# Designing a minibinder against ribosomal protein uS17

The target is small ribosomal subunit protein uS17.

Target sequence: MVRNIGVSVISPRKTCEDELCPFHGTLSVRGKLLTGIVSSAKAPKMVVVSREYPRPTPKFKRFQRSRSKVHAYLPPCVDVKEGDEVRIAECRPLSKTVSFVVIEVNNKDGDRS

Starting binder: SEEVERIEDRLDEILDRLAEGGDAGELKRAIERAEREARRVGDRELLRWVKFTRSIVEAAENQ

The predicted pose of the binder on its target:
């Protein structure tokens, strides 16, 4: 069954047995939440999330002046495509660069025509 | 330590390459080398990061 992760999100309908999944496994998320657009979903189990945010944290700009993207873990129960809007939550580092996990996806399945 | 940091950087490079659509076969060799080095060091957290990275490389291979 799906865990309550301490954040108000719509739980995924799919289930998974991934040990890291915040909904079906043991990965804890923190209260830090970010939103962004999926700029790359080429690799399985991870996405690159692009943030169009004014740069209020010059520390990153000083060391990684061309990087404005966040790497996030993608639980198997959450489906995304490039261009989807996602919410990602901070978690313990899964690698040096992956310390966020996708917890919510706003799919582009809305119809205007 | 300096060796741990070097292996961590290598894992990052592998993940970056995967995100760009890099060749999974090449990256499998790279992760296997990183795994051998991490086992020699014996750091538990590093081995968990290797396991995470390897799982993604292996999934990419099976696409």

All structures and binding effects described here are computed predictions, not laboratory measurements.

## Trial 1: W49->S/A60->L

How do these helix 3 mutations affect the starting binder?

Prediction: A much stronger binder is expected, and it becomes the template, the best design so far. W49 lay against target L94, S95 and K96, whereas serine touches only S95. Leucine keeps alanine's contact with target P44. Binder E8 now reaches target K96, and binder L18 meets target A43 and M46. Shedding the bulky tryptophan may let helix 1 settle closer, though neither mutation is tested alone.

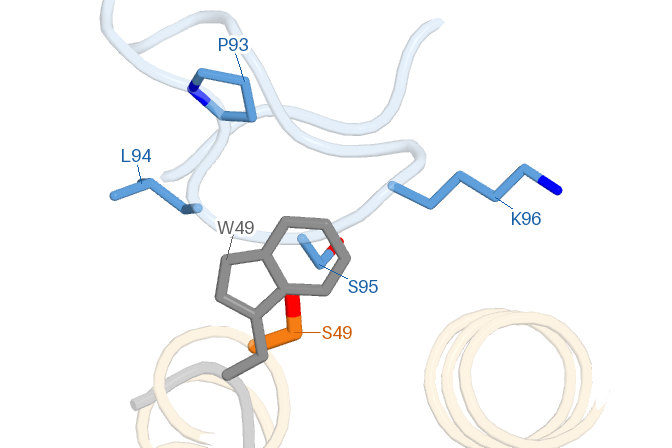
W49->S beside target P93, L94, S95 and K96, with the old side chain gray, the new one orange and target residues blue. Dashes in these pictures mark polar contacts in a single prediction; only those that persist from model to model count as bonds in the text.

## Trial 2: D12->L/A19->P/L60->F

What follows from changing helices 1 and 3 together?

Prediction: This variant is expected to bind much more weakly than the template. It cannot be placed reliably, so explanations are tentative. Leucine cannot reproduce D12's side-chain hydrogen bonding to target T97, and proline may distort the backbone where A19 bonds to target S40.

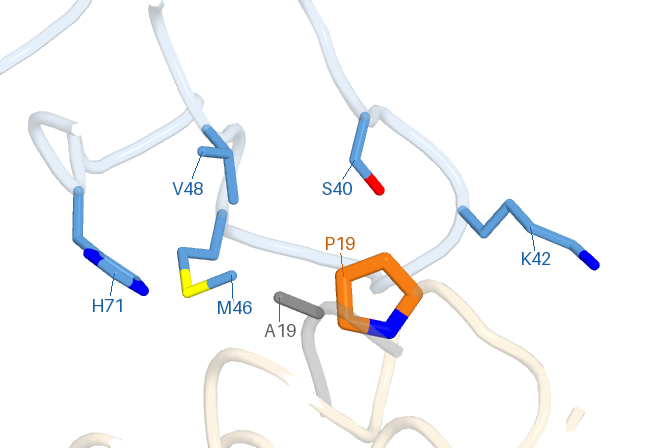
A19->P with target S40, K42, M46, V48 and H71.

## Trial 3: L15->F/S55->D

How do a ring in helix 1 and an acid in helix 3 fare?

Prediction: Expect a far weaker binder. L15 only grazed the target, while phenylalanine presses on target M46 and V98. Aspartate loses S55's hydrogen bond to target K45 despite the complementary charge, and binder D16 loses its bond to target H71. The ring may crowd its surroundings.

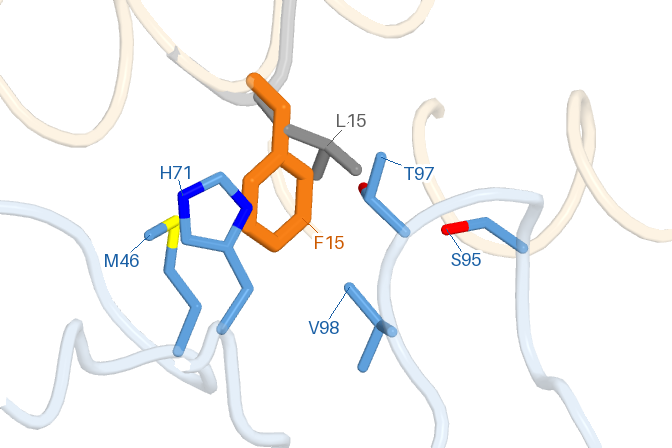
L15->F with target M46, H71, S95, T97 and V98.

## Trial 4: L15->I/E20->V/F52->V

What do these branched, nonpolar side chains do?

Prediction: Binding is expected to weaken sharply. In helix 3, F52 spanned target L20, Y73, L94 and V98, but valine reaches only L20 and L94, probably underfilling this hydrophobic patch. Isoleucine leans on target M46, H71 and V98, and binder position 20 still just brushes target K42.

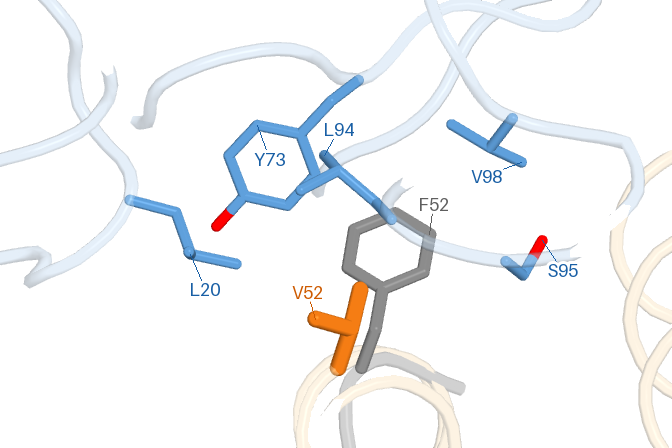
F52->V with target L20, Y73, L94, S95 and V98.

## Trial 5: D16->L/Q63->F

What happens when these polar residues turn hydrophobic?

Prediction: The result is expected to be a much weaker binder. Leucine touches target H71 but cannot form D16's hydrogen bond. In the binder's terminal loop, Q63 rested on target P44, while phenylalanine finds no lasting partner. Either loss could matter.

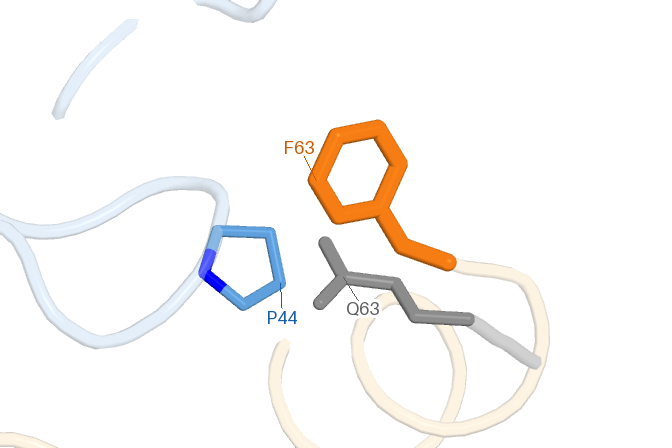
Q63->F with target P44.

## Trial 6: D12->N/F52->M

How do an amide and a flexible sulfur-containing chain compare?

Prediction: Expected binding is essentially unchanged, and the template stays. Asparagine preserves the hydrogen bond to target T97, suggesting that charge is dispensable here. Methionine covers the same target residues as F52. Binder S55's bond to target K45 disappears at no evident net cost.

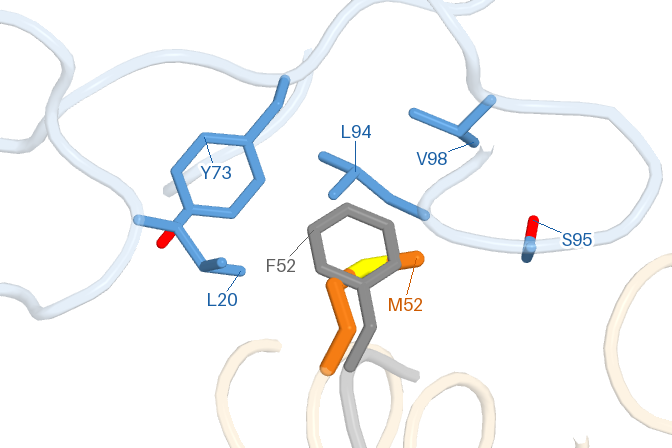
F52->M with target L20, Y73, L94, S95 and V98.

## Trial 7: L15->A/L60->I

What comes of replacing these two leucines?

Prediction: A considerably weaker binder is expected. Alanine contacts target M46, and isoleucine stays on target P44. However, binder L18 leaves target A43 and M46, and binder S55's hydrogen bond breaks. L15 may help position the helices despite its light contacts.

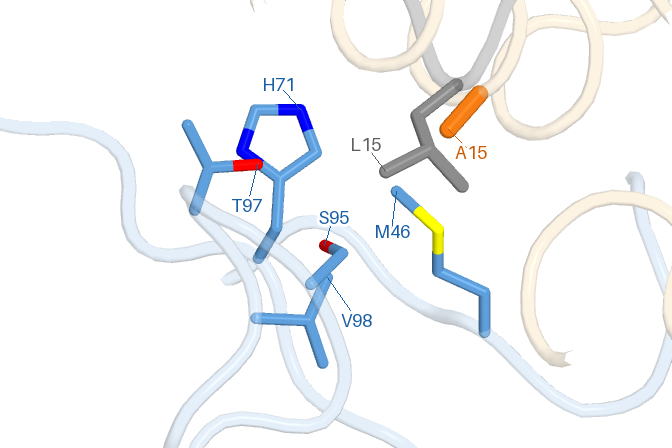
L15->A with target M46, H71, S95, T97 and V98.

## Trial 8: D12->S/A19->K

How does helix 1 respond to serine and lysine?

Prediction: The variant is expected to be far weaker than the template. Serine, shorter than aspartate, loses the bond to target T97. Lysine lies against target H71, and position 19's backbone bond to target S40 vanishes. Binder D16 and L18 also lose their partners, suggesting a displaced helix.

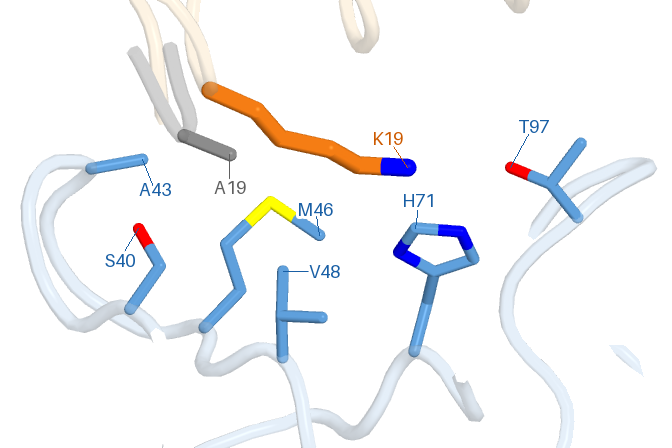
A19->K with target S40, A43, M46, V48, H71 and T97.

## Trial 9: A19->R/Q63->V

What about arginine in helix 1 with valine at the terminus?

Prediction: Expected binding falls steeply. Arginine hydrogen-bonds to target H71, apparently supplanting binder D16, while the backbone bond to target S40 is lost. Binder E8 leaves target K96, binder L18 leaves target A43, and valine lacks Q63's contact with target P44. A new bond can seemingly cost more than it brings.

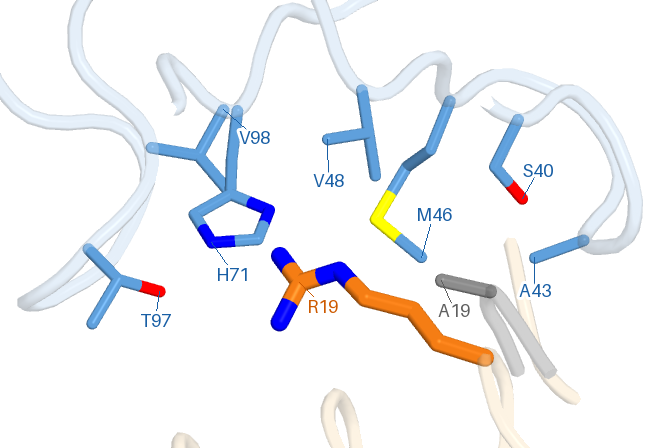
A19->R with target S40, A43, M46, V48, H71, T97 and V98.

## Trial 10: L15->I/F52->R

What is the effect of pairing isoleucine with a positive charge?

Prediction: This is expected to be a much weaker binder, with no dependable placement on the target. Arginine plausibly suits F52's hydrophobic patch poorly, and target R92 nearby could repel it. L15->I may also contribute.

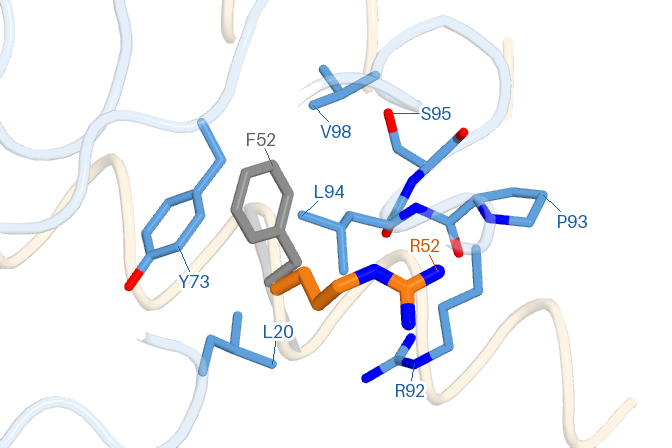
F52->R, laid onto the earlier design's pose, with target L20, Y73, R92, P93, L94, S95 and V98.

## Trial 11: E8->A/L18->P

What do alanine and proline do in helix 1?

Prediction: Far weaker binding is expected. Alanine still touches target K96, as E8 did. Proline keeps target A43 but loses M46, and neighboring binder A19 loses its bond to target S40, consistent with a disturbed helix. Binder I56 also shifts from target M46 to P44 and K45.

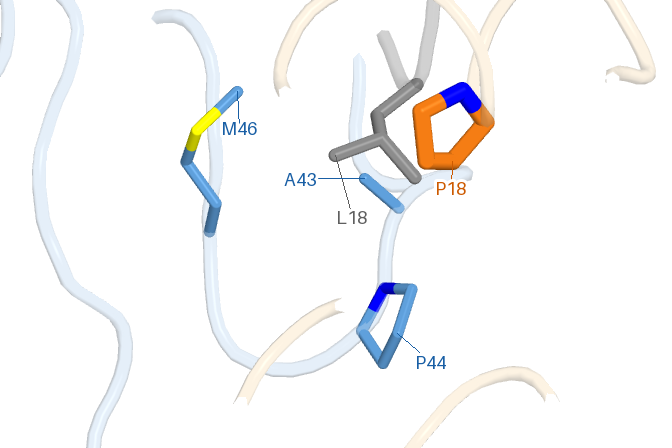
L18->P with target A43, P44 and M46.

## Trial 12: L15->I/F52->I

How does isoleucine serve at both positions?

Prediction: Expect a binder much weaker than the template. Like valine, I52 loses target Y73 and V98, suggesting that hydrophobicity needs reach here. I15 again meets target M46, H71 and V98. Binder S49 gains a hydrogen bond to target L94's backbone, while binder S55 loses its bond.

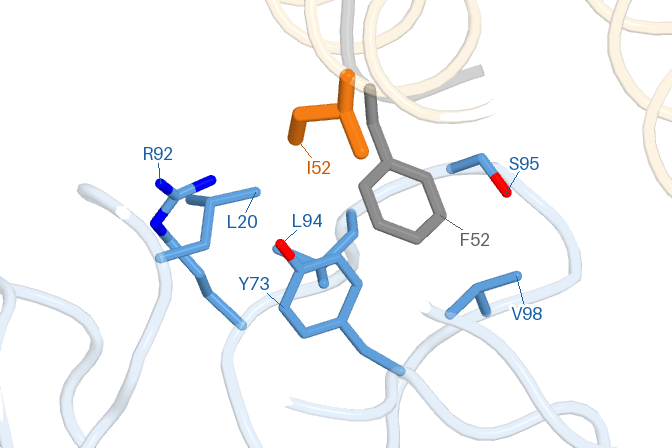
F52->I with target L20, Y73, R92, L94, S95 and V98.

## Trial 13: L15->F/F52->M/I56->R

What happens with these mutations across helices 1 and 3?

Prediction: The design is expected to bind far more weakly, and its position is uncertain. Methionine was tolerated in trial 6, so suspicion falls on the ring at 15 and on arginine, which replaces I56's nonpolar contact with target M46 by a charge near target K45.

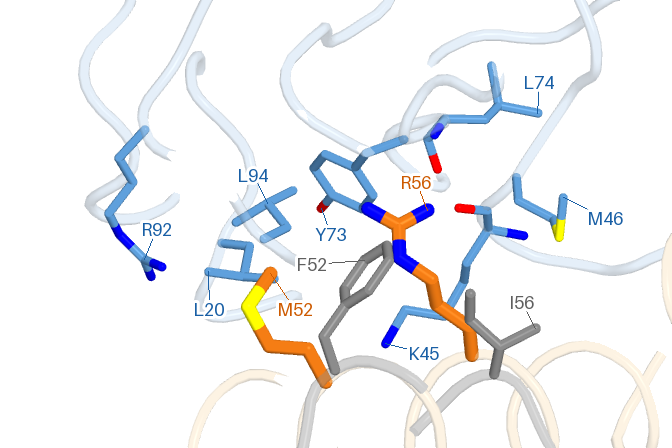
F52->M/I56->R, laid onto the earlier design's pose, with target L20, K45, M46, Y73, L74, R92 and L94.

## Trial 14: E2->W/R10->M/K28->R

What follows from these mutations in helices 1 and 2?

Prediction: A stronger binder is expected, and it becomes the new template. None of these positions steadily touches the target, before or after. Binder S49 gains a hydrogen bond to target L94's backbone, but the contacts do not reveal how the mutations help.

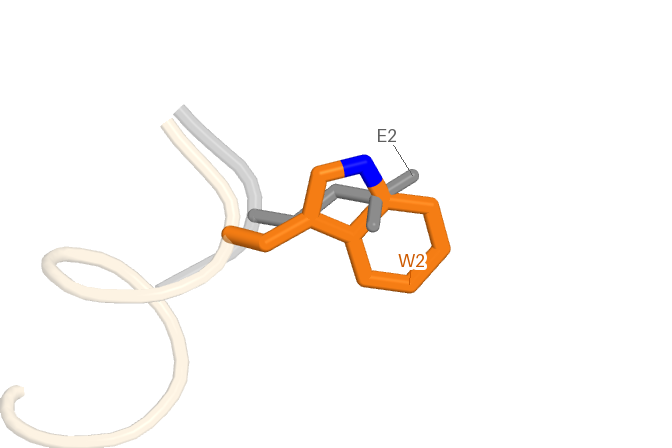
E2->W, with no target residue close enough to draw.

## Trial 15: D12->H/E20->L/A59->S

How do histidine, leucine and serine fare together?

Prediction: Expected binding drops far below the new template's. Histidine retains the bond to target T97 but loses D12's contact with K96. Leucine, like E20, only skims target K42. Serine keeps target P44 but loses K45. Binder L18 leaves target M46 and binder S49's hydrogen bond breaks, leaving no single culprit.

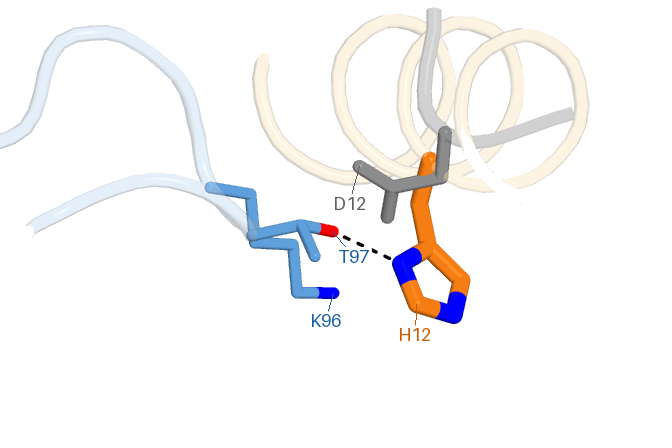
D12->H with target K96 and T97.

## Trial 16: D12->S/A19->I/S49->T

What results from serine at 12 and branching at 19 and 49?

Prediction: This is expected to be a far weaker binder. Serine again loses the bond to target T97, and threonine loses S49's bond to target L94. Isoleucine contacts target V48 and H71, but the bond to target S40 goes, as do binder D16's bond and L18's packing. Bulk at 19 appears disruptive whether charged or nonpolar.

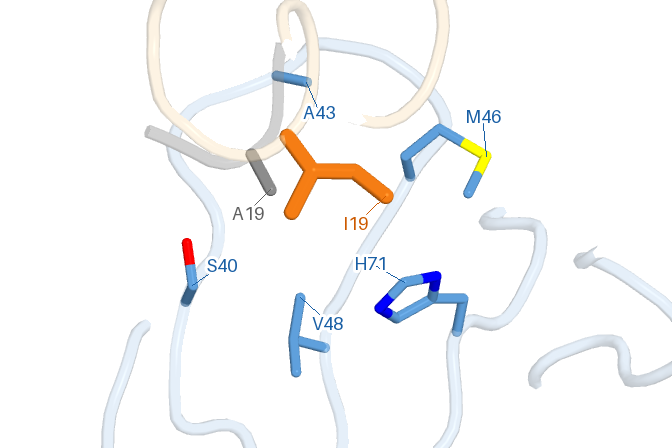
A19->I with target S40, A43, M46, V48 and H71.

## Trial 17: A30->M/T53->V

What do these nonpolar substitutions in helices 2 and 3 do?

Prediction: The variant is expected to be a stronger binder and becomes the template. Neither position holds a target contact, before or after, so the interface offers no explanation. Better packing within the binder is one possibility.

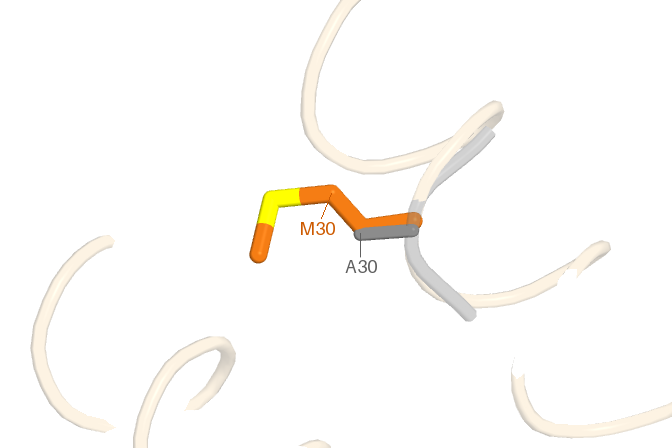
A30->M, with no target residue close enough to draw.

## The best design

The best design carries the mutations of trials 1, 14 and 17. It has a confidently modelled interface and is expected to be a much stronger binder than the start.

Final binder: SWEVERIEDMLDEILDRLAEGGDAGELRRMIERAEREARRVGDRELLRSVKFVRSIVEALENQ

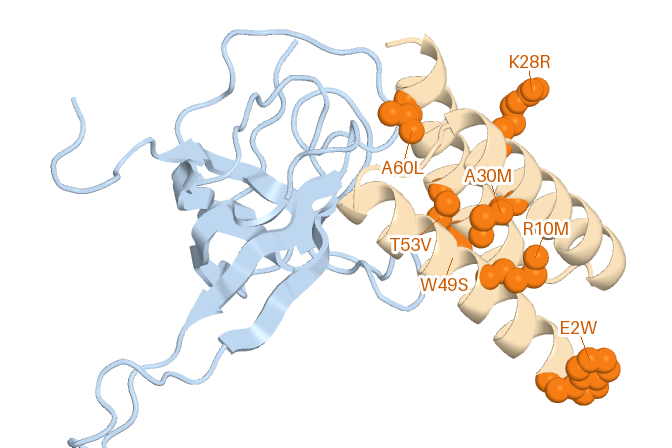
The final complex, with the target pale blue, the binder pale orange and side chains that differ from the start as orange spheres.

## What this target wants

The predictions favor a long or aromatic hydrophobic side chain at binder position 52, phenylalanine or methionine, covering target L20, Y73, L94 and V98. Nonpolar binder L18, I56, A59 and L60 cover the target's A43, P44 and M46. Serine at 49, introduced alongside L60, fits beside target L94 and S95.

In helix 1, they favor aspartate or asparagine at 12 for target T97, aspartate at 16 for target H71, leucine at 15, and a small residue at 19 whose backbone can reach target S40. The final model also has salt bridges from binder D9 to target K96 and from binder K51 to target E19, neither tested by mutation.

Because mutations came in groups, individual blame is inferred. Still, the predictions disfavor bulk at 19, proline at 18 or 19, replacing L15, short branched side chains at 52, and arginine at 52 or 56. They favor preserving the existing hydrogen bonds and packing, while leaving room for gains at positions away from the target.